# Editing a nanobody against a CGNR zinc finger protein

The nanobody covers a largely helical face of its target, a zinc finger CGNR domain-containing protein, and reaches into the neighbouring loops. This surface mixes nonpolar alanine and leucine patches with several acidic side chains and exposed backbone.

Target sequence: MEATDHLRDSLAAAVALANTFGGEFAQGRIRPAGDEAGVEASLRLTTRRIPTIDLPTFAAGGRDLYAVLRLLLDGDTDAAADGVNALLESTRAAPRLVREGDALWHLHFVGPGVSAATGWIAELATAVAMLVGSDASRLRSCGADRCDNLFLDTTRSRTQRFCSTSCQNRSKVAAHRARRL

Starting nanobody: QVQLQESGGGLVQAGGSLKLSCTASGLGDLFFQMGWFRQIARKKREFVASILQYPGIKNYLDSVKGRFIISRDDAKNTLYLQMNSLKPEDTAVYYCAARGLDRKKGKKRLSYYWGQGTQVTVSS

Structure prediction before any mutation:
């Protein structure tokens, strides 16, 4: 039951889905409208089996996850917990042991009778719930202008300031120009 | 540019009802909470009710719970406060507020944006 790798992957997927549908700017431009490819890219961080994409469900879940993560980052853990608990309730998240064929039993956080999309939102919300209840200091906001992305700082020294190399490069170019002015 | 415009204030007898509206513009995906605050004369502004935009959680000041109902019409981008069983102590200036991402000074933090306020007066 050491869920460190799975939980880390699910949390990364939650942040990616949140960035797909939340915020105004991404990587220097107006955030592209979230689409099925964005959902697929997010889920591939934690699964190789992509469900049929119910875009409205993933869009709503992604916006919800973004809002909760922003509240958490701002230090309002009570509001973040309220939001996560509401999301867990609406998706009927529940711990269940599952297995395929003769594989070992493993733990999922999907209640009975929900769609695959709703089940994925439940799994991702559960990962965020565990972040709210633990050390959230690795959750960061991108330091670049015109980027509202969130990211998980996985560096040993906690030195990551940008969500991507693109934002890091954009920030270096902007700082260089400001010094010459 | 975020703009919040309240309406629906006025004079009402104790026990009566009043419905406040707040029409919002410029909210976009950056707003996570909306709510109502009030300022009773010679007192600090106090929380009345809020709604967490996603997934729609409502919270109330204990003294208004069961009497006030917050709601939002997403199609009209309008926040409401239905105030029932009004008491003289509900007399205040009521402010609409939104909580969203503020990028001023290069920091990305949540800030409150405020309307101009609308007067509610409850007479005995």
């Amino acid at each position: 039951m050491e869920a460190t790798d799975h939980l880390r992957d699910s949390l990364a997927a939650a942040v990616a889905l949140a960035n797909t549908f939340g915020g105004e700017f991404a990587q220097g431009r107006i955030r592209p409208a979230g689409d099925e490819a964005g959902v697929e890219a997010s889920l591939r961080l934690t699964t190789r089996r992509i469900p049929t994409i119910d875009l409205p469900t993933f869009a709503a879940g992604g916006r919800d996850l973004y809002a909760v993560l922003r509240l958490l980052l701002d230090g309002d853990t009570d509001a973040a917990a309220d939001g996560v608990n509401a999301l867990l309730e609406s998706t009927r998240a529940a711990p269940r042991l599952v297995r395929e064929g003769d594989a070992l039993w493993h733990l999922h956080f999907v209640g009975p009778g929900v769609s695959a999309a709703t089940g994925w939102i439940a799994e991702l919300a559960t990962a965020v719930a565990m972040l709210v209840g633990s050390d959230a200091s690795r959750l960061r906001s991108c330091g670049a202008d015109r980027c509202d992305n969130l990211f998980l700082d996985t560096t040993r020294s906690r030195t990551q300031r940008f969500c991507s190399t693109s934002c890091q490069n954009r920030s270096k170019v902007a700082a260089h120009r400001a010094r010459r002015l | 540019q975020v703009q919040l415009q309240e309406s629906g204030g006025g004079l009402v007898q104790a026990g009566g009802s009043l419905k406040l509206s707040c029409t919002a513009s410029g909210l976009g995906d950056l707003f996570f909470q909306m709510g109502w605050f009030r300022q009773i004369a010679r007192k600090k502004r106090e929380f009345v009710a809020s709604i967490l935009q996603y997934p729609g959680i409502k919270n109330y000041l204990d003294s208004v719970k069961g009497r006030f109902i917050i709601s939002r019409d997403d199609a009209k981008n309008t926040l409401y406060l239905q105030m029932n069983s009004l008491k003289p102590e509900d007399t205040a200036v009521y402010y609409c507020a939104a909580r969203g991402l503020d990028r001023k000074k290069g920091k990305k933090r949540l800030s409150y944006y405020w309307g101009q306020g609308t007067q509610v007066t409850v007479s005995s």

All structures and outcomes here are computed predictions, and none has been checked by experiment. Numbering runs sequentially along each chain instead of following an antibody scheme. Each variant edits the template, meaning the best nanobody so far, and is compared with it.

## 1. L52I, Y54W and L110Y

With L52I, Y54W and L110Y, the modelled interface deteriorates sharply. In the template, CDR2's Leu52 rests against target Leu71, and its neighbour Tyr54 against target Arg63 and Asp64. CDR3's Leu110 meets target Leu71 and Asp74. The larger rings may crowd these helical sites, but the variant has no reliable placement, so no single edit can be blamed.

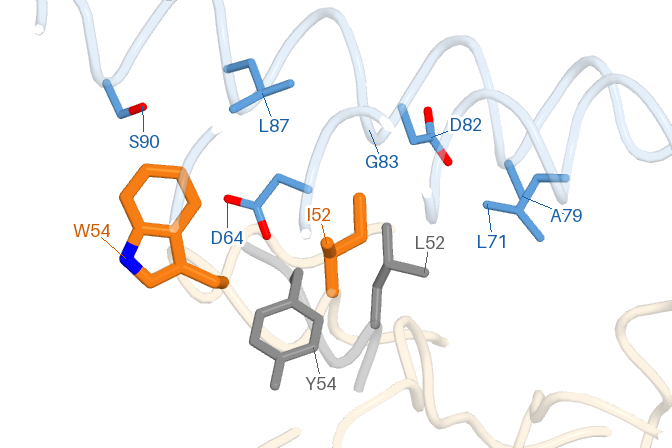
Y54W and L52I, with old side chains in gray, new ones in orange and target residues, including Asp64, Leu71 and Leu87, in blue. Here and below, any dashes link polar atoms that lie close in one sampled model; the description keeps to bonds found in a majority of the models.

## 2. L30K, L101W and L110H

Combining L30K, L101W and L110H makes the modelled interface deteriorate badly. The template's Leu30, in CDR1, touches target Gly23 and Glu24, while its Leu101, in CDR3, lies along target Arg70. Trading three leucines for charged, bulky or polar groups plausibly spoils the fit, though the new contacts are too uncertain to read.

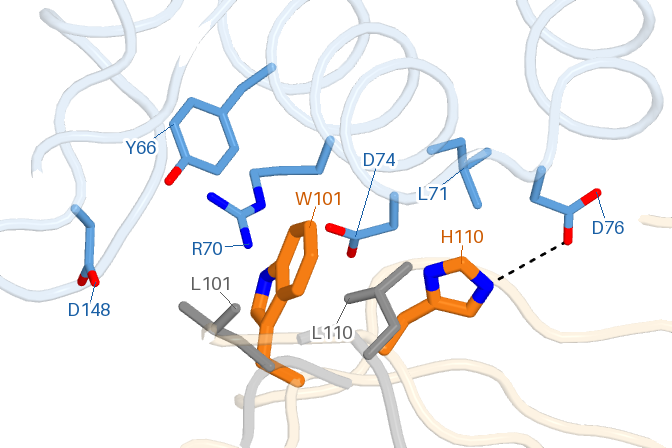
L110H and L101W, with target Tyr66, Arg70, Leu71 and Asp74.

## 3. P55F and L110T

P55F and L110T together bring a large deterioration in the modelled interface. The template's Pro55 sits against target Ala86. Phenylalanine adds bulk there and removes proline's restraint on CDR2, while threonine shortens the CDR3 side chain. Without a dependable pose, their effects cannot be separated.

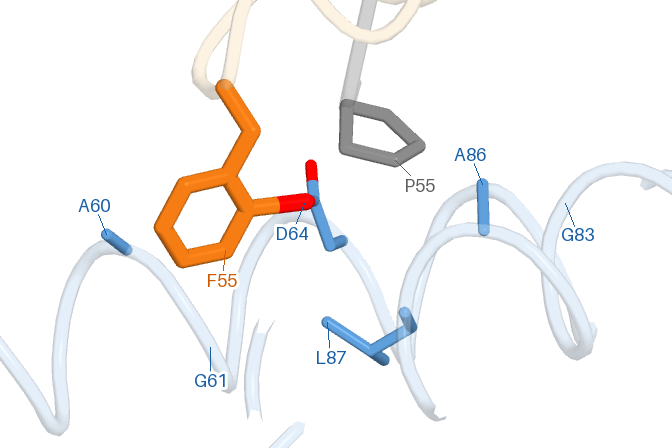
P55F, with target Ala60, Gly61, Asp64 and Ala86.

## 4. L52F and Y54R

The modelled interface deteriorates with L52F and Y54R. Phenylalanine enlarges the side chain facing target Leu71. Arginine could in principle pair with target Asp64, but the tyrosine it replaces also touches the target's positively charged Arg63. The variant does not settle clearly enough to show which matters.

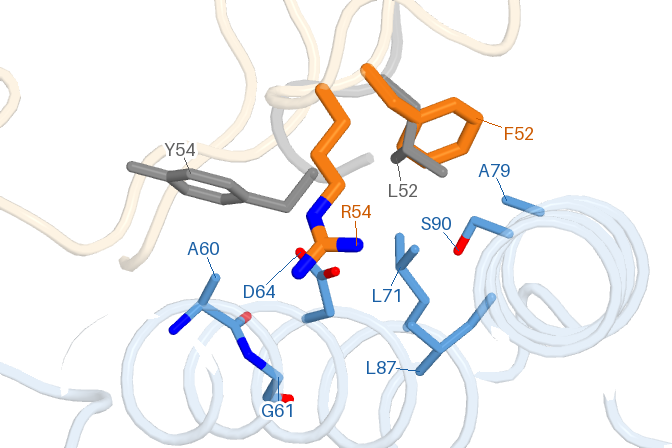
Y54R and L52F laid onto the template's pose, with target Asp64, Leu71 and Leu87.

## 5. L30S, D102V and K108L

After L30S, D102V and K108L, the modelled interface deteriorates steeply. The template's Lys108, in CDR3, hydrogen-bonds to the backbone of target Cys142, Ala144 and Cys147, which a leucine side chain cannot do. Serine offers less surface to target Gly23 and Glu24, and binder Asp102 has no lasting contact to lose. The variant's placement is unresolved, and so is the cause.

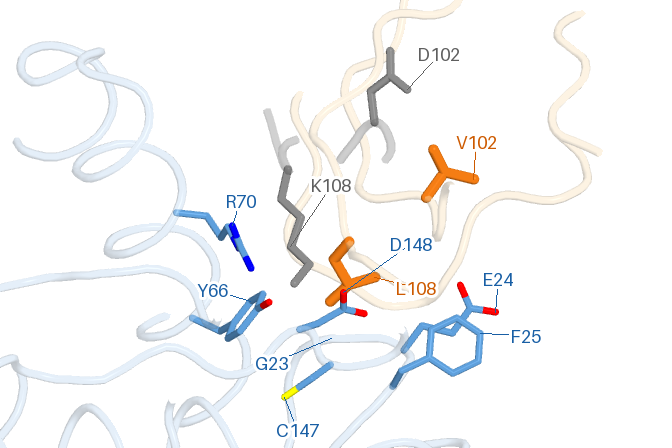
K108L and D102V laid onto the template's pose, with target Glu24, Cys147 and Asp148.

## 6. Y54G, I57A and L110T

With Y54G, I57A and L110T, the modelled interface improves, and this variant becomes the template. The nanobody shifts. Its Gly54 makes a backbone hydrogen bond to target Asp64, and its Leu52 gains target Asp64 and Gly83. Binder Ala57 only grazes the surface, where isoleucine leans on target Asp82 and Ala86, and CDR1 gives up some contacts.

Binder Thr110 keeps the backbone hydrogen bond to target Asp74 and adds one through its hydroxyl. L110T also appears in variant 3, so it is no guarantee of improvement. A smaller CDR2 may let the loop sit closer.

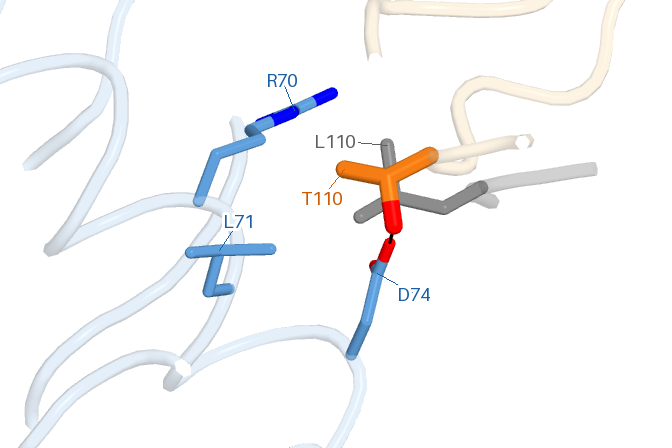
L110T, with target Arg70, Leu71 and Asp74.

## 7. R99Y and K107R

Pairing R99Y with K107R makes the modelled interface deteriorate severely. The template's Arg99, in CDR3, lies against target Leu71 and forms a salt bridge with target Asp76, whereas its Lys107 has no regular partner. Losing the charge at 99 seems the likelier cause, although there is no trustworthy pose to confirm it.

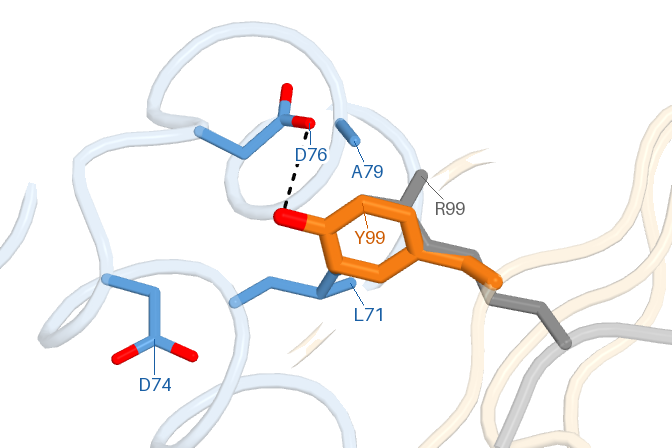
R99Y, with target Leu71, Asp74, Asp76 and Ala79.

## 8. P55L, K107R and K108L

After P55L, K107R and K108L, the modelled interface improves greatly, and all three edits enter the template. The pose moves again. Where proline only brushes target Ser90, binder Leu55 covers target Ala60 and Gly61 and bonds to target Asp64 through its backbone. Unlike proline, leucine has a backbone NH to donate.

In CDR3, Arg107 hydrogen-bonds to the backbone of target Gly143 and Ala144, while binder Leu108 rests on target Asp148. Arginine appears to take over the lost lysine's hold on this loop, which might explain why K108L fares differently here than in variant 5.

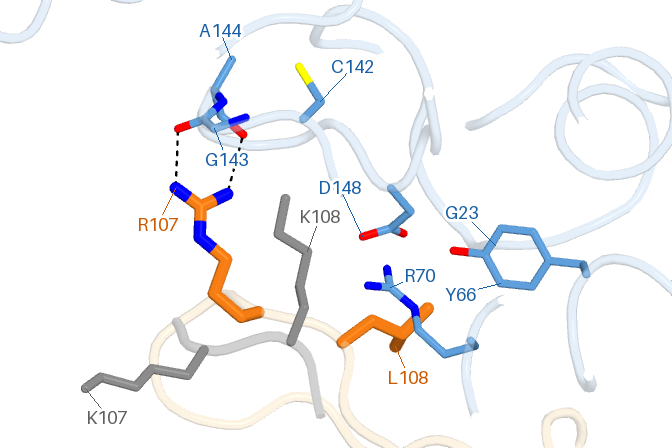
K108L and K107R, with target Gly143, Ala144 and Asp148.

## 9. L30I, L55F and N59Y

L30I, L55F and N59Y cause the modelled interface to deteriorate. Binder Phe55 extends to target Thr57, Leu87, Thr91 and Ile121, and binder Tyr59 adds target Asp82 and Asn85. However, position 30 loses target Glu24, and binder Ala57 loses target Leu87. The rings may disturb their neighbours, but the contacts alone do not explain the result.

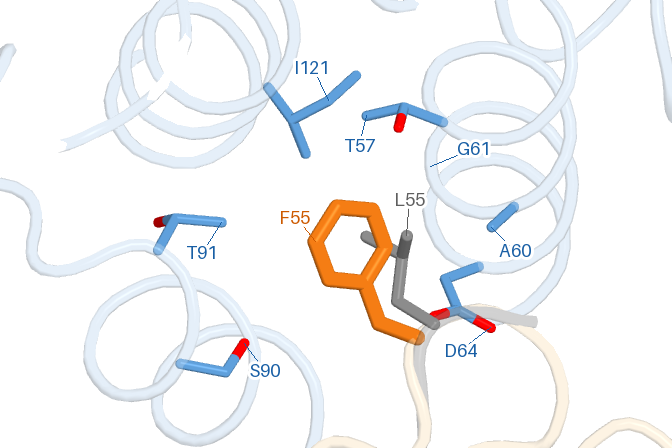
L55F, with target Thr57, Ala60, Gly61 and Ile121.

## 10. L30K and L52Y

The modelled interface holds about steady with L30K and L52Y, so the template stays. Binder Lys30 turns a simple contact with target Glu24 into a salt bridge, and binder Tyr52 exchanges target Leu87 for Val68. The nanobody's Arg99 gains target Leu71 and Asp76, but its Asn59 loses target Ala86 and its Tyr112 loses a hydrogen bond. These changes may roughly cancel.

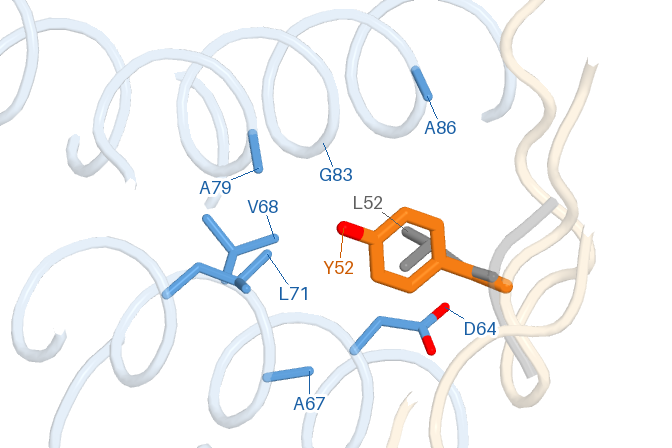
L52Y, with target Asp64, Val68 and Gly83.

## 11. L52H, R109N and Y112H

With L52H, R109N and Y112H, the modelled interface deteriorates. Binder Leu52 fits against target Asp64, Gly83 and Leu87, whereas the more polar histidine only skims that area. In CDR3, Asn109 gives up arginine's salt bridge to target Asp74, and His112 lacks tyrosine's contacts with target Leu71 and Asp76. Any of these losses could contribute.

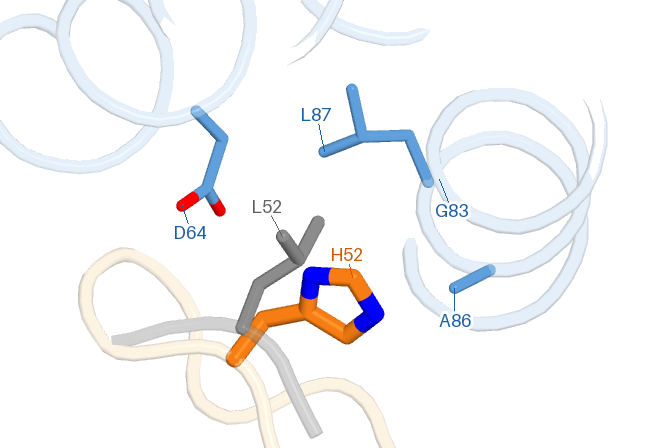
L52H, with target Asp64, Gly83, Ala86 and Leu87.

## 12. R103N, L108F and R109Y

R103N, L108F and R109Y bring a deterioration in the modelled interface. CDR3's Arg103 forms salt bridges with target Glu24 and Asp148 and lies against target Phe25. The shorter, neutral asparagine manages only a hydrogen bond to that glutamate. Binder Tyr109 also forfeits the salt bridge to target Asp74. Binder Phe108 stays on target Asp148 and adds a backbone hydrogen bond to target Arg70, apparently too little to offset the lost charge pairs.

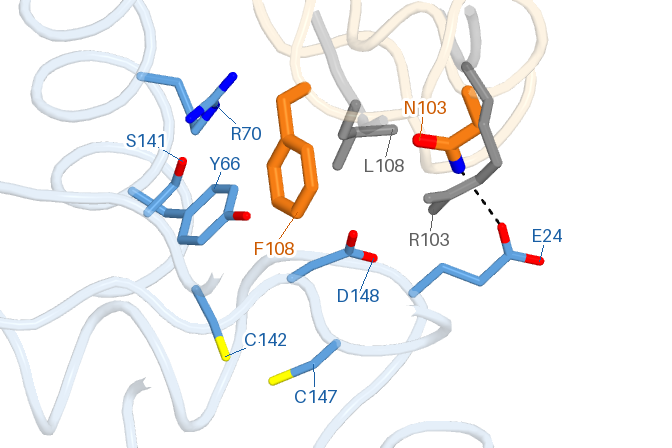
L108F and R103N, with target Glu24, Arg70 and Asp148.

## 13. L30V and T110I

L30V and T110I leave the modelled interface essentially unchanged and are not kept. Binder Val30 loses target Glu24. Binder Ile110 still touches target Arg70, Leu71 and Asp74, but without threonine's hydrogen bonds. This suggests that a compact, beta-branched shape can serve here even without a hydroxyl.

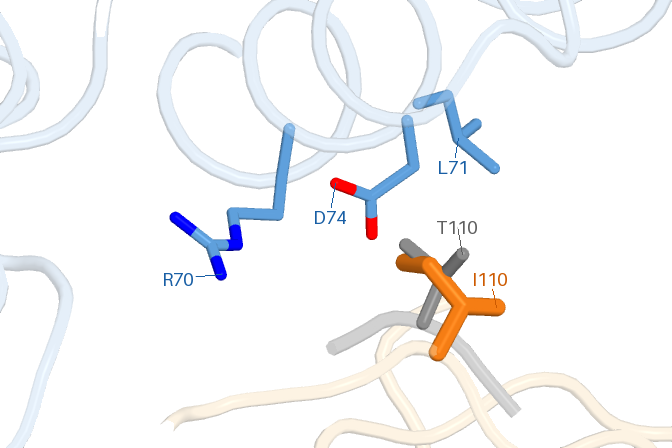
T110I, with target Arg70, Leu71 and Asp74.

## 14. D102V and Y112A

The modelled interface improves with D102V and Y112A, and both join the template. Neither new side chain holds a lasting contact. Tyrosine's contacts with target Leu71 and Asp76 disappear, and binder Arg99 picks up both partners. Binder Gln33 gains a hydrogen bond to the backbone of target Ala79, while binder Leu30 leaves target Glu24.

Removing the ring may make room, and removing an aspartate may suit this acidic surface. Neither edit is isolated, however, and Arg99 makes the same gains in variants 10 and 12 without an improvement.

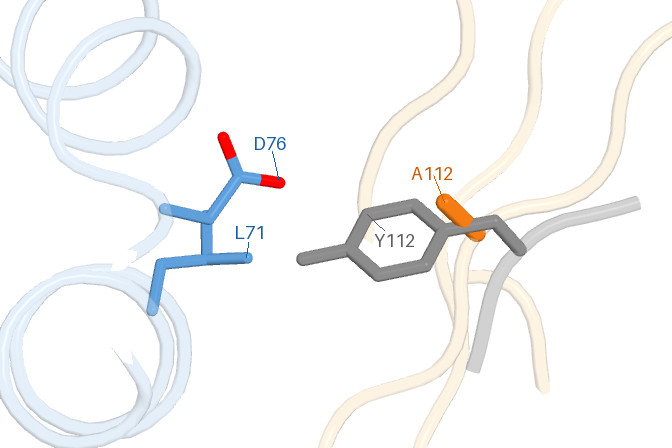
Y112A, with target Leu71 and Asp76.

## 15. Q33S, L52W and R107K

With Q33S, L52W and R107K, the modelled interface stays about level, and the template is retained. Binder Ser33 loses the bond to target Ala79, while binder Ser50 and Asn59 gain hydrogen bonds to target Asp82. Tryptophan at 52 leaves target Asp64 and Leu87 and spreads over target Val68, Leu71, Asp82, Gly83 and Ala86. Lysine at 107 still bonds to the backbone around target Gly143, so either long basic side chain seems workable.

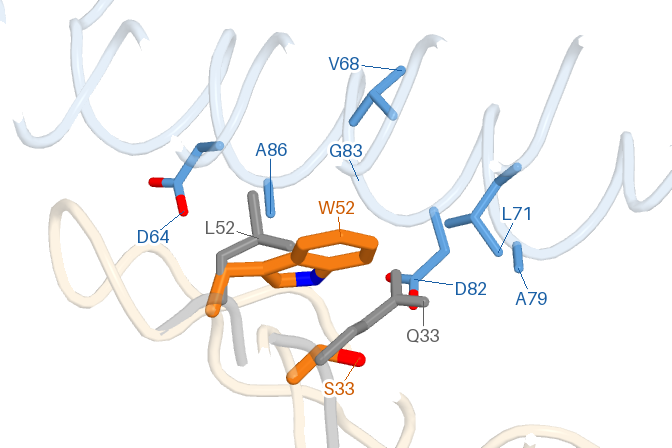
L52W and Q33S, with target Val68, Leu71, Ala79 and Asp82.

## What this target wants from a binder

The best design is variant 14, which carries Y54G, P55L, I57A, D102V, K107R, K108L, L110T and Y112A. Its interface is confidently predicted and much improved over the start.

Final nanobody: QVQLQESGGGLVQAGGSLKLSCTASGLGDLFFQMGWFRQIARKKREFVASILQGLGAKNYLDSVKGRFIISRDDAKNTLYLQMNSLKPEDTAVYYCAARGLVRKKGRLRTSAYWGQGTQVTVSS

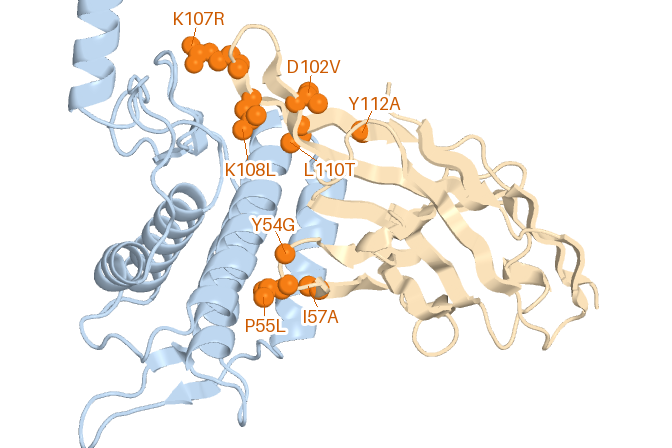
The whole final complex, with the target in pale blue, the nanobody in pale orange and side chains that differ from the start as orange spheres.

In CDR2, the predictions favor small residues at 54 and 57 together with leucine at 55, an arrangement that presents backbone to target Asp64. Position 52 suits leucine and, in this slimmer loop, tolerates tyrosine or tryptophan.

In CDR3, they favor Arg99 facing target Asp76, Arg103 between target Glu24 and Asp148, and a basic residue at 107 reaching the target's loop backbone, with leucine beside it at 108. Position 110 accepts threonine or isoleucine against target Arg70, Leu71 and Asp74. Positions 30, 102 and 112 appear to need no direct contact.

The predictions argue against removing the charge at 99 or 103, placing rings at 55 or 110, putting histidine at 52, or leaving the target loop around Ala144 without a hydrogen-bond donor. Each of these cautions is an inference from variants carrying several edits.